# Side-chain substitutions in a minibinder for deoxyribose-phosphate aldolase

The target was deoxyribose-phosphate aldolase.

Target sequence: MISPQELASKIDLTLLKPNARREDIRKLCENAVKYGFYAVCVNPCHVKFVSELLKDAGVKVCTVIGFPLGANTVETKVFEARQAVENGADEIDVVANIGAIKDGDFEYIENEIRKIVAEVKELKPNTIVKVIIETAYLTDEEKVKVCKALIKAGADFVKTSTGFAEKGATIEDVKLLKEAGEGKLKVKAAGGIRTLEFAVELLKAGADRLGASRGVEIVEEAIKRV

Starting minibinder: DEDEEEEALEEFLEDLIRVFKNFLFQLKFFEEALEEAASSGDDDDDPEEIFEEMLRRLEYIFLNFLFKLKSAFKDFLNQ

Co-folded model of the target and the binder:
């Protein structure tokens, strides 16, 4: 059974509600340090504040790009990503152009993500780029093909969901994405991860990271079981 | 390969520093929780339950430190 500490080390503690106040963001950061979560994940306007709060705390800063629709132009996503890294983000979760995926235009996806990867890694080579594909809208064939484009583009992770669609992560999608990544993509599962049992099942299925707004409750449940 | 070994050692030392900084950061939060508990003085609180909660928090801090320390060594040895 996974320890509470190892579990926390695989979770990005998330607050992406549009009505989040600075007080809510401060509490998120305090909890991330308290439990040893891998990262916090916040909207871009909070990145600089969070980076300052978490300086030397051993917790990474993650933000979202083109979130949640993925419908921004490539140039806008590139600018948003660069600005986020300049403001202190260690990791960025970019929503791919979902419409382009549905059109079967995987060259568009490859170009979009390659430009973002190139921009942020030129600025900070250790920046982690995760690409949200919103599995709820995709067929299994589309999930596999987009992973191939992400590999070519140099993405570090594929991520299942924004959390804003009707469905979030599933065990089946994590398994499919892990295999489609061919050992060259890590997998982040997100959306609807509310219980310890589900979190553990996603990790067993191959998720390398979890995105969860209920990360504290999940880790507290694990602590009580020890 | 001398450059690769030097980079691996520098990364390892940076990881160790981060692990110790995180540990110290968590001890500061613990100190603040102790001060709050002592100054609160709420007569509805069970002192033994508060004491046990503080011990559990301290144990978590040490377990987290050991986990992260072990992880840093594991990463270095795999290079």
């Amino acid at each position: 059974m996974i320890s509470p500490q190892e579990l926390a080390s695989k979770i990005d503690l998330t607050l992406l509600k549009p009505n989040a106040r600075r007080e809510d963001i401060r509490k998120l950061c305090e909890n991330a340090v308290k439990y040893g979560f891998y990262a916090v994940c916040v909207n871009p306007c909070h990145v600089k504040f969070v980076s300052e709060l978490l300086k030397d705390a051993g917790v990474k800063v993650c933000t979202v790009i083109g979130f949640p629709l993925g419908a921004n132009t490539v140039e806008t996503k590139v600018f948003e990503a660069r600005q986020a890294v300049e403001n202190g983000a260690d990791e960025i979760d970019v929503v791919a152009n979902i419409g382009a995926i549905k059109d079967g235009d995987f060259e568009y996806i490859e170009n979009e993500i390659r430009k973002i990867v190139a921009e942020v890694k030129e600025l900070k080579p250790n920046t982690i780029v995760k690409v949200i594909i919103e599995t709820a809208y995709l067929t299994d064939e589309e999930k596999v093909k987009v992973c191939k484009a992400l590999i070519k583009a140099g993405a570090d992770f594929v991520k299942t969901s924004t959390g804003f669609a009707e469905k979030g992560a599933t065990i089946e999608d994590v398994k499919l994405l892990k295999e489609a990544g061919e050992g060259k993509l890590k997998v982040k599962a997100a959306g609807g991860i509310r219980t310890l049992e589900f979190a553990v099942e996603l990790l067993k299925a191959g998720a390398d990271r979890l995105g969860a707004s209920r990360g504290v409750e999940i880790v507290e449940e694990a602590i009580k079981r020890v | 390969d001398e450059d690769e070994e030097e980079e691996a050692l520098e990364e390892f030392l940076e990881d160790l520093i981060r692990v110790f900084k995180n540990f110290l950061f968590q001890l500061k939060f613990f100190e603040e929780a102790l001060e709050e508990a002592a100054s609160s003085g709420d007569d509805d609180d069970d002192p033994e339950e508060i004491f046990e909660e503080m011990l559990r928090r301290l144990e978590y801090i040490f377990l987290n430190f050991l986990f992260k320390l072990k992880s840093a060594f594991k990463d270095f040895l795999n290079q």

Every structure and binding outcome here came from computation, and none was measured.

## 1. Tyrosine in place of Asn22

For tyrosine in place of Asn22, on the binder's first helix, the predicted binding verdict was neutral. Asparagine had hydrogen-bonded to the backbone of target Ala57, whereas tyrosine bonded to the backbone of target Val33 and rested against that residue. Binder Lys21 lost its salt bridge to target Asp56, so gains and losses may have cancelled. The starting design remained the parent.

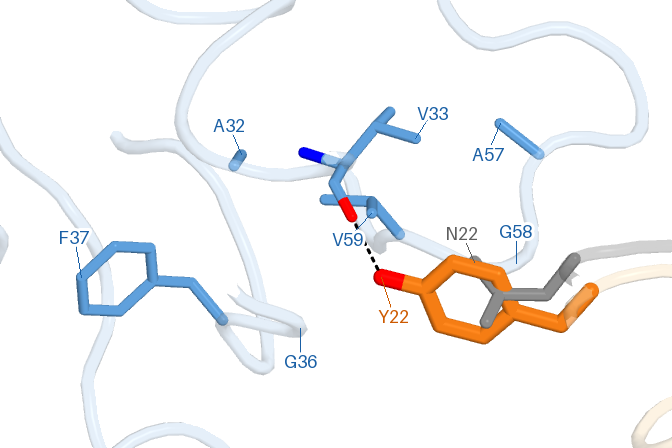
Tyrosine (orange) in place of Asn22 (gray), with target residues including Val33, Ala57 and Gly58 in blue. The close-ups each come from a single predicted structure, whose polar contacts are dashed; some don't hold up in repeat predictions, and the text doesn't count them.

## 2. Arginine in place of Gln26

Here arginine in place of Gln26 lowered predicted binding sharply. From the first helix, glutamine had lain against target Val33 and hydrogen-bonded to the backbone of Val33 and Lys34. The variant could not be placed reliably on the target, perhaps because arginine was too long for those bonds. It was discarded.

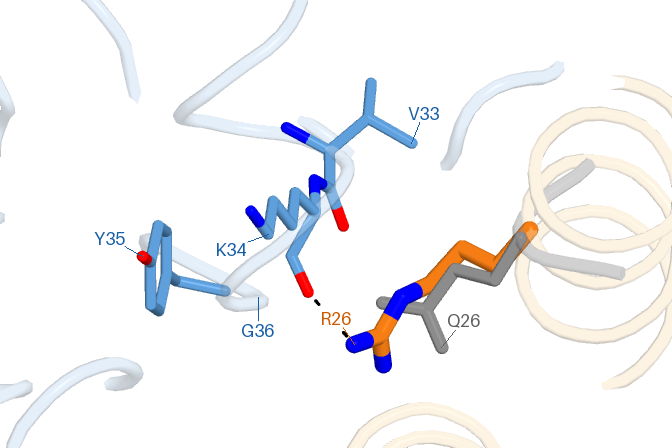
Arginine in place of Gln26, with target Val33, Lys34 and Tyr35.

## 3. Phenylalanine in place of Tyr60

When phenylalanine in place of Tyr60 was modeled, the complex was destabilized. This second-helix ring still contacted target Gln5, Tyr35 and Ile223, but the hydrogen bond to the Tyr35 backbone disappeared. Since the two side chains differ only by a hydroxyl, that bond probably mattered. Tyrosine stayed.

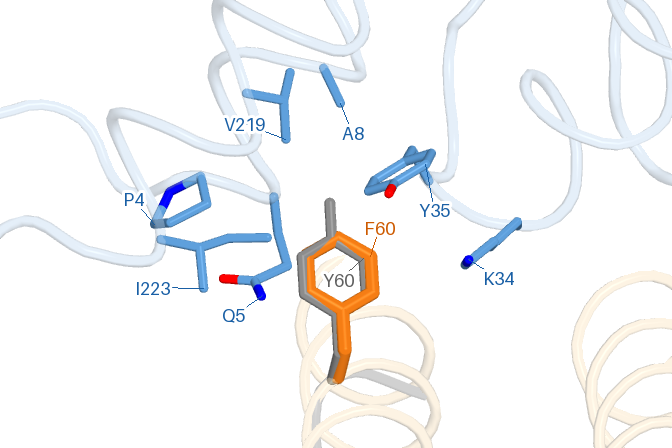
Phenylalanine in place of Tyr60, with target Gln5, Tyr35 and Ile223.

## 4. Glutamate in place of Gln26

Our calculations indicated that glutamate in place of Gln26 strongly disfavored complex formation, leaving no dependable binding geometry. Glutamate has nearly the shape of glutamine, but its carboxylate cannot donate hydrogen bonds. This suggested that the backbone carbonyls of target Val33 and Lys34 needed a donor. Glutamine was retained.

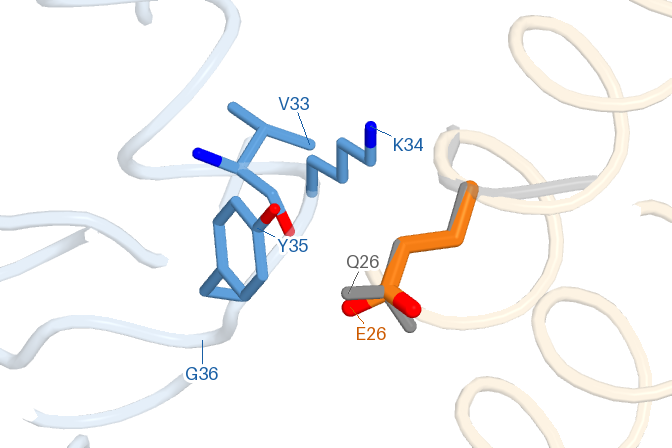
Glutamate in place of Gln26, with target Val33, Lys34 and Gly36.

## 5. Tyrosine in place of Lys68

For tyrosine in place of Lys68, the computed verdict was strongly unfavorable. The lysine, on the second helix, had only grazed target Gly36, yet the variant had no well-defined position on the target. So faint a contact did not explain the result, though a rigid ring may have been hard to fit. The parent was unchanged.

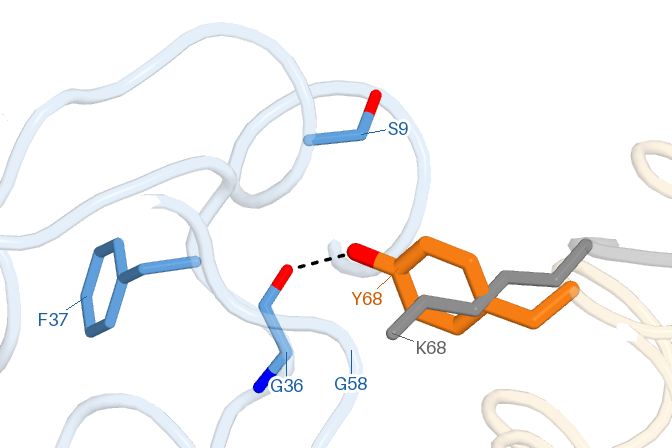
Tyrosine in place of Lys68, with target Ser9, Gly36 and Phe37.

## 6. Leucine in place of Phe25

Here leucine in place of Phe25 kept predicted binding steady. Both side chains reached from the first helix to target Val33 and Ala57, so this small nonpolar patch apparently did not require an aromatic ring. With no clear gain, leucine was not adopted.

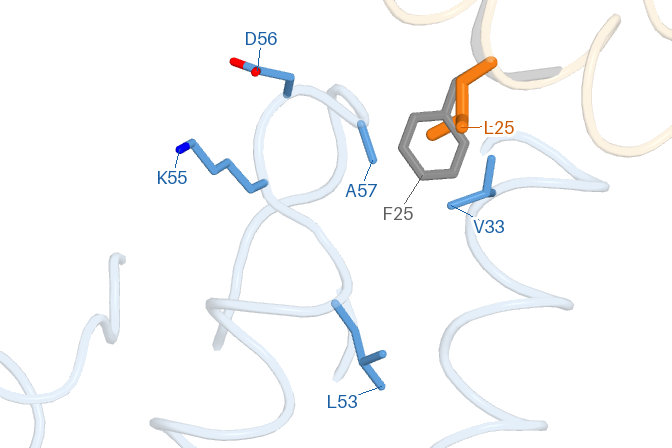
Leucine in place of Phe25, with target Val33, Asp56 and Ala57.

## 7. Glutamine in place of Asn22

When glutamine in place of Asn22 was modeled, the complex was stabilized. The amide kept its hydrogen bond to the backbone of target Ala57 and also reached that of Gly58, while binder Tyr60 gained contact with target Val219. An extra methylene plausibly brought the amide closer to this loop, where exposed backbone offered polar partners. This variant became the parent.

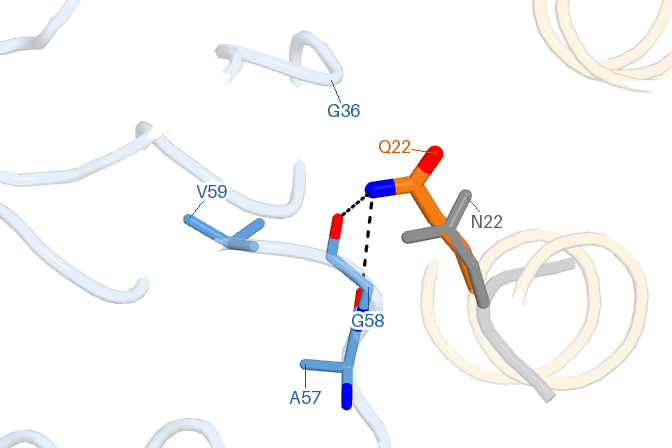
Glutamine in place of Asn22, with target Ala57, Gly58 and Val59.

## 8. Histidine in place of Tyr60

Our calculations indicated that histidine in place of Tyr60 heavily disfavored complex formation. In the parent, tyrosine nestled among target Pro4, Gln5, Tyr35, Val219 and Ile223 while bonding to the Tyr35 backbone. Histidine gave no trustworthy arrangement, probably because its smaller, more polar ring could neither cover that surface nor reach as far. It was dropped.

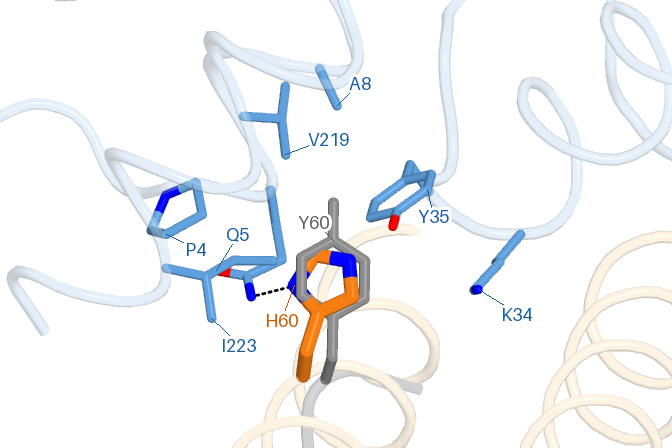
Histidine in place of Tyr60, with target Pro4, Tyr35, Val219 and Ile223.

## 9. Tyrosine in place of Phe25

For tyrosine in place of Phe25, the predicted verdict was neutral. The ring still covered target Val33 and Ala57 but no longer touched Asp56, and the added hydroxyl found no bonding partner on the target. As with leucine, preserving the nonpolar contact seemed sufficient. The parent kept phenylalanine.

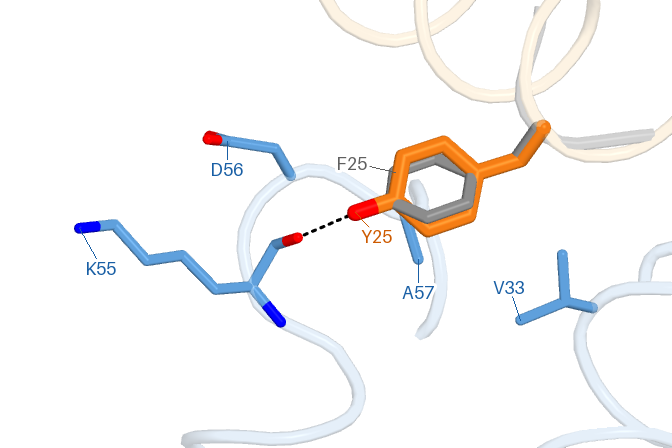
Tyrosine in place of Phe25, with target Val33, Asp56 and Ala57.

## 10. Glutamine in place of Arg57

Here glutamine in place of Arg57 left predicted binding about level. The second-helix arginine had held a positive charge near target Lys34, which the uncharged glutamine merely brushed. Binder Phe29 also lost contact with target Val33. Either the repulsion was mild or this loss offset its removal. Arginine stayed.

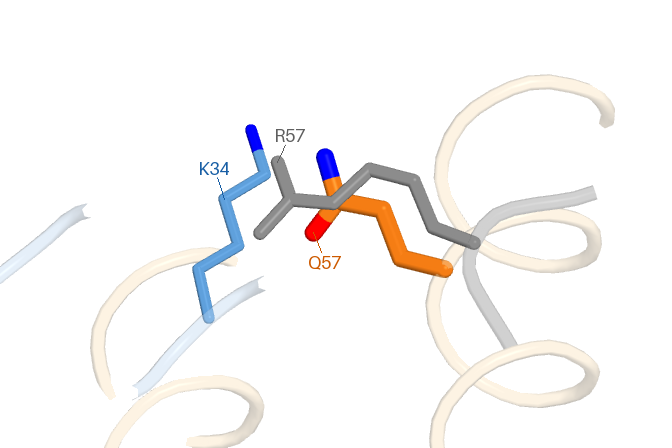
Glutamine in place of Arg57, with target Lys34.

## 11. Asparagine in place of Lys68

When asparagine in place of Lys68 was modeled, the complex was destabilized. Lysine had lightly touched target Ser9 and Gly36, whereas asparagine made no lasting contact. Binder Gln22 also lost its bonds to target Ala57 and Gly58, and binder Tyr60 parted from target Val219. Lysine, which was kept, may have helped seat the whole binder.

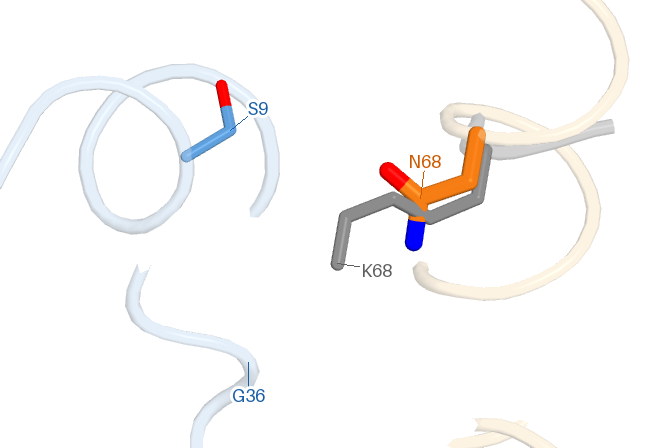
Asparagine in place of Lys68, with target Ser9 and Gly36.

## 12. Tyrosine in place of Leu63

Our calculations indicated that tyrosine in place of Leu63 was neutral toward complex formation. Either residue lay against target Gln5 from the second helix, and the larger ring found no additional partner. Binder Gln22 lost its bond to target Gly58 without evident cost. The substitution was not carried forward.

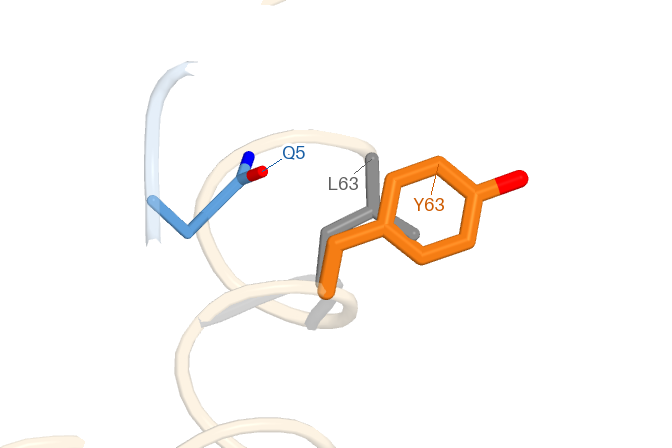
Tyrosine in place of Leu63, with target Gln5.

## 13. Serine in place of Lys68

For serine in place of Lys68, the computed verdict was unfavorable. Serine did not maintain lysine's light contact with target Ser9 and Gly36, and binder Gln22 and Tyr60 suffered the same losses as with asparagine. A short polar group apparently could not stand in for a long, charged one. Lysine remained.

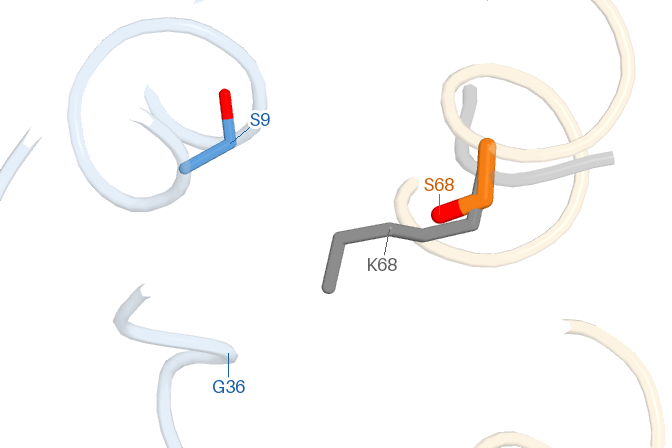
Serine in place of Lys68, with target Ser9 and Gly36.

## 14. Tyrosine in place of Gln26

Here tyrosine in place of Gln26 greatly lowered predicted binding, and no credible complex emerged. Tyrosine can donate a hydrogen bond, but only from the far end of a bulky ring. Together with arginine and glutamate, it suggested that the backbone at target Val33 and Lys34 required a donor of glutamine's size. The variant was set aside.

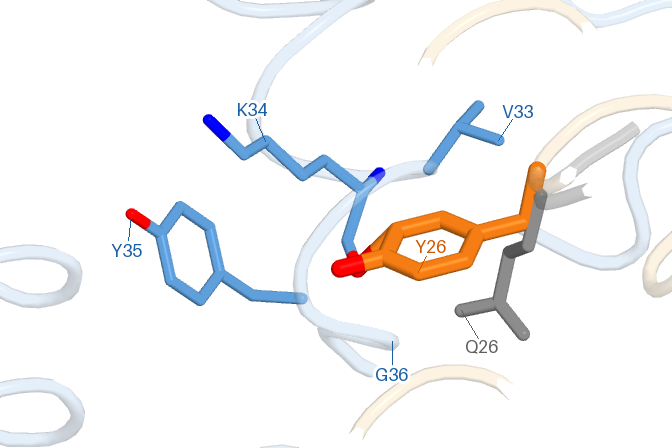
Tyrosine in place of Gln26, with target Val33, Lys34 and Tyr35.

## 15. Histidine in place of Gln22

When histidine in place of Gln22 was modeled, the stability of the complex was essentially unaffected. Histidine preserved the bond to the backbone of target Ala57 and exchanged the Gly58 bond for packing against target Val33. The trade appeared even, and glutamine was kept.

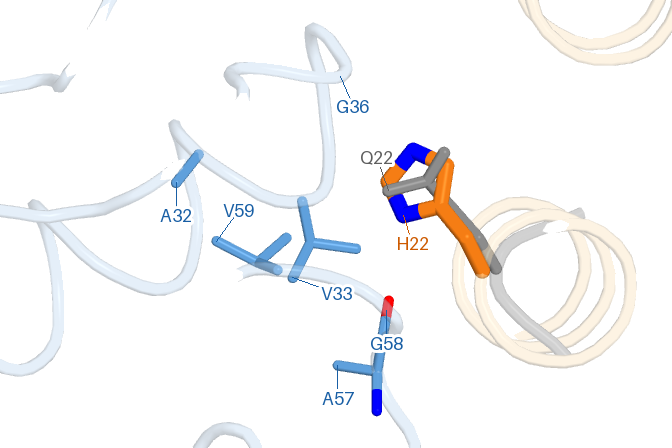
Histidine in place of Gln22, with target Val33, Ala57 and Gly58.

## 16. Alanine in place of Lys68

Our calculations indicated that alanine in place of Lys68 disfavored complex formation. Its methyl group had no persistent contact with target Ser9 or Gly36. Binder Gln22 now leaned on target Gly58 but lost its backbone bonds, and binder Tyr60 again left target Val219. The shared pattern among shorter replacements pointed to a need for lysine's reach or charge, so lysine stayed.

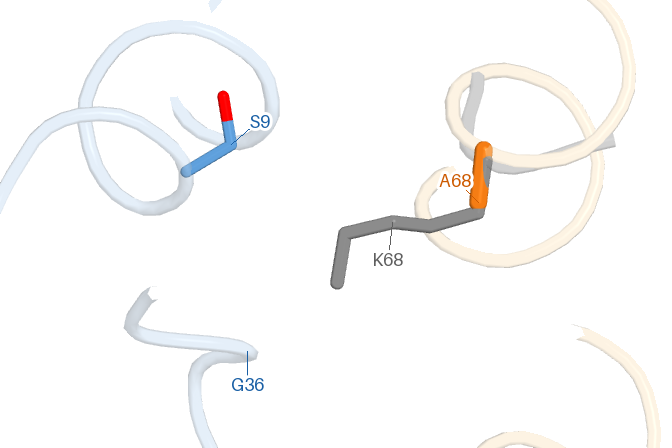
Alanine in place of Lys68, with target Ser9 and Gly36.

## 17. Lysine in place of Tyr60

For lysine in place of Tyr60, the predicted verdict was severely unfavorable, and the binder's placement became uncertain. A flexible, charged chain was presumably a poor match for target Pro4, Tyr35, Val219 and Ile223, where tyrosine had supplied both a broad ring and a backbone hydrogen bond. The parent stood.

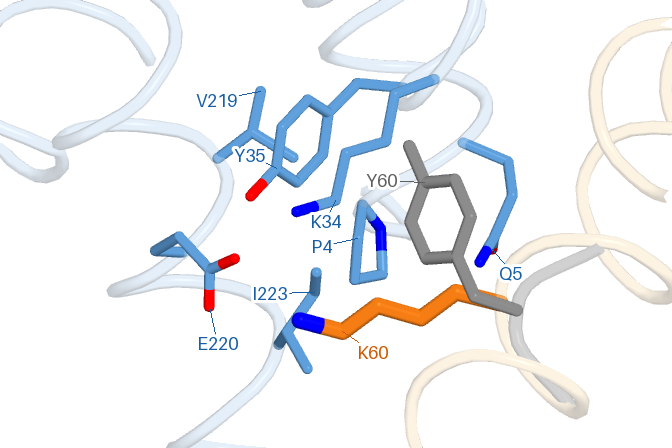
Lysine in place of Tyr60, laid onto the parent's pose, with target Tyr35, Val219 and Ile223.

## 18. Asparagine in place of Lys21

Here asparagine in place of Lys21 raised predicted binding. The first-helix lysine had lain against target Asp56 and formed a salt bridge with it, whereas asparagine hydrogen-bonded to its backbone. Binder Arg18 settled against Asp56 and was no longer near the like charge of target Lys60. Binder Gln26 shifted its packing from target Val33 to Lys34, and binder Phe25 left Asp56.

Exposed salt bridges often contribute little because water competes for both charges, so a short backbone bond may have served better, although the neighboring shifts could also have helped. The substitution was kept.

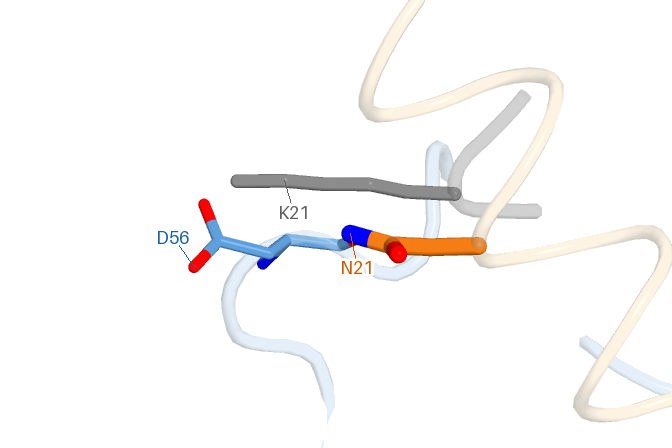
Asparagine in place of Lys21, with target Asp56.

## The final design

The best design carried asparagine in place of Lys21 and glutamine in place of Asn22. It was predicted to bind far better than the starting design, with a confidently modeled interface.

Final sequence: DEDEEEEALEEFLEDLIRVFNQFLFQLKFFEEALEEAASSGDDDDDPEEIFEEMLRRLEYIFLNFLFKLKSAFKDFLNQ

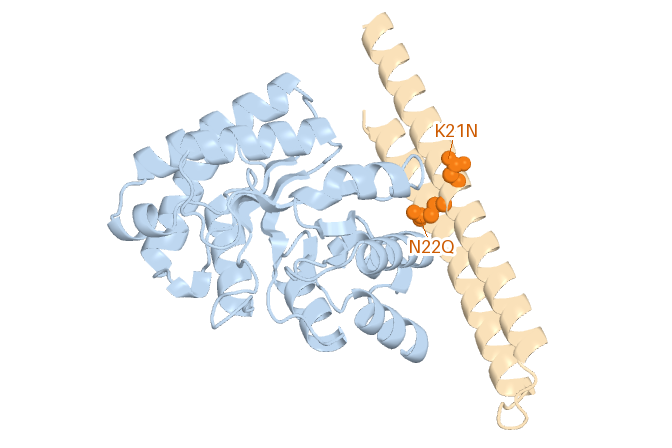
The whole final complex, with the target pale blue, the binder pale orange and the side chains that differ from the start as orange spheres.

## What the predictions favored

The predictions favored side chains sized to hydrogen-bond with the target's backbone. In the final model, binder Asn21 bonded to target Asp56, Gln22 to Ala57, and Gln26 to Val33 and Lys34. Position 22 also accepted histidine, but arginine, glutamate and tyrosine all fared very badly at position 26.

On the second helix, position 60 favored tyrosine, with its ring on the patch around target Val219 and Ile223 and its hydroxyl bonded to the Tyr35 backbone. Position 68 favored lysine, which ultimately bonded to the backbone of target Gly36.

Packing around these anchors was more forgiving where tested. Binder position 25 accepted phenylalanine, leucine or tyrosine against target Val33 and Ala57, and position 63 accepted leucine or tyrosine against target Gln5. Binder Phe29 covered target Glu30, Val33 and Lys34, and binder Phe67 covered target Gln5, Glu6 and Ser9, but neither was varied. Removing the charge of binder Arg57 brought no predicted gain.

Above all, the calculations argued against altering the amide of binder Gln26, stripping the hydroxyl or six-membered ring from Tyr60, and replacing Lys68 with a shorter side chain or a bulky ring.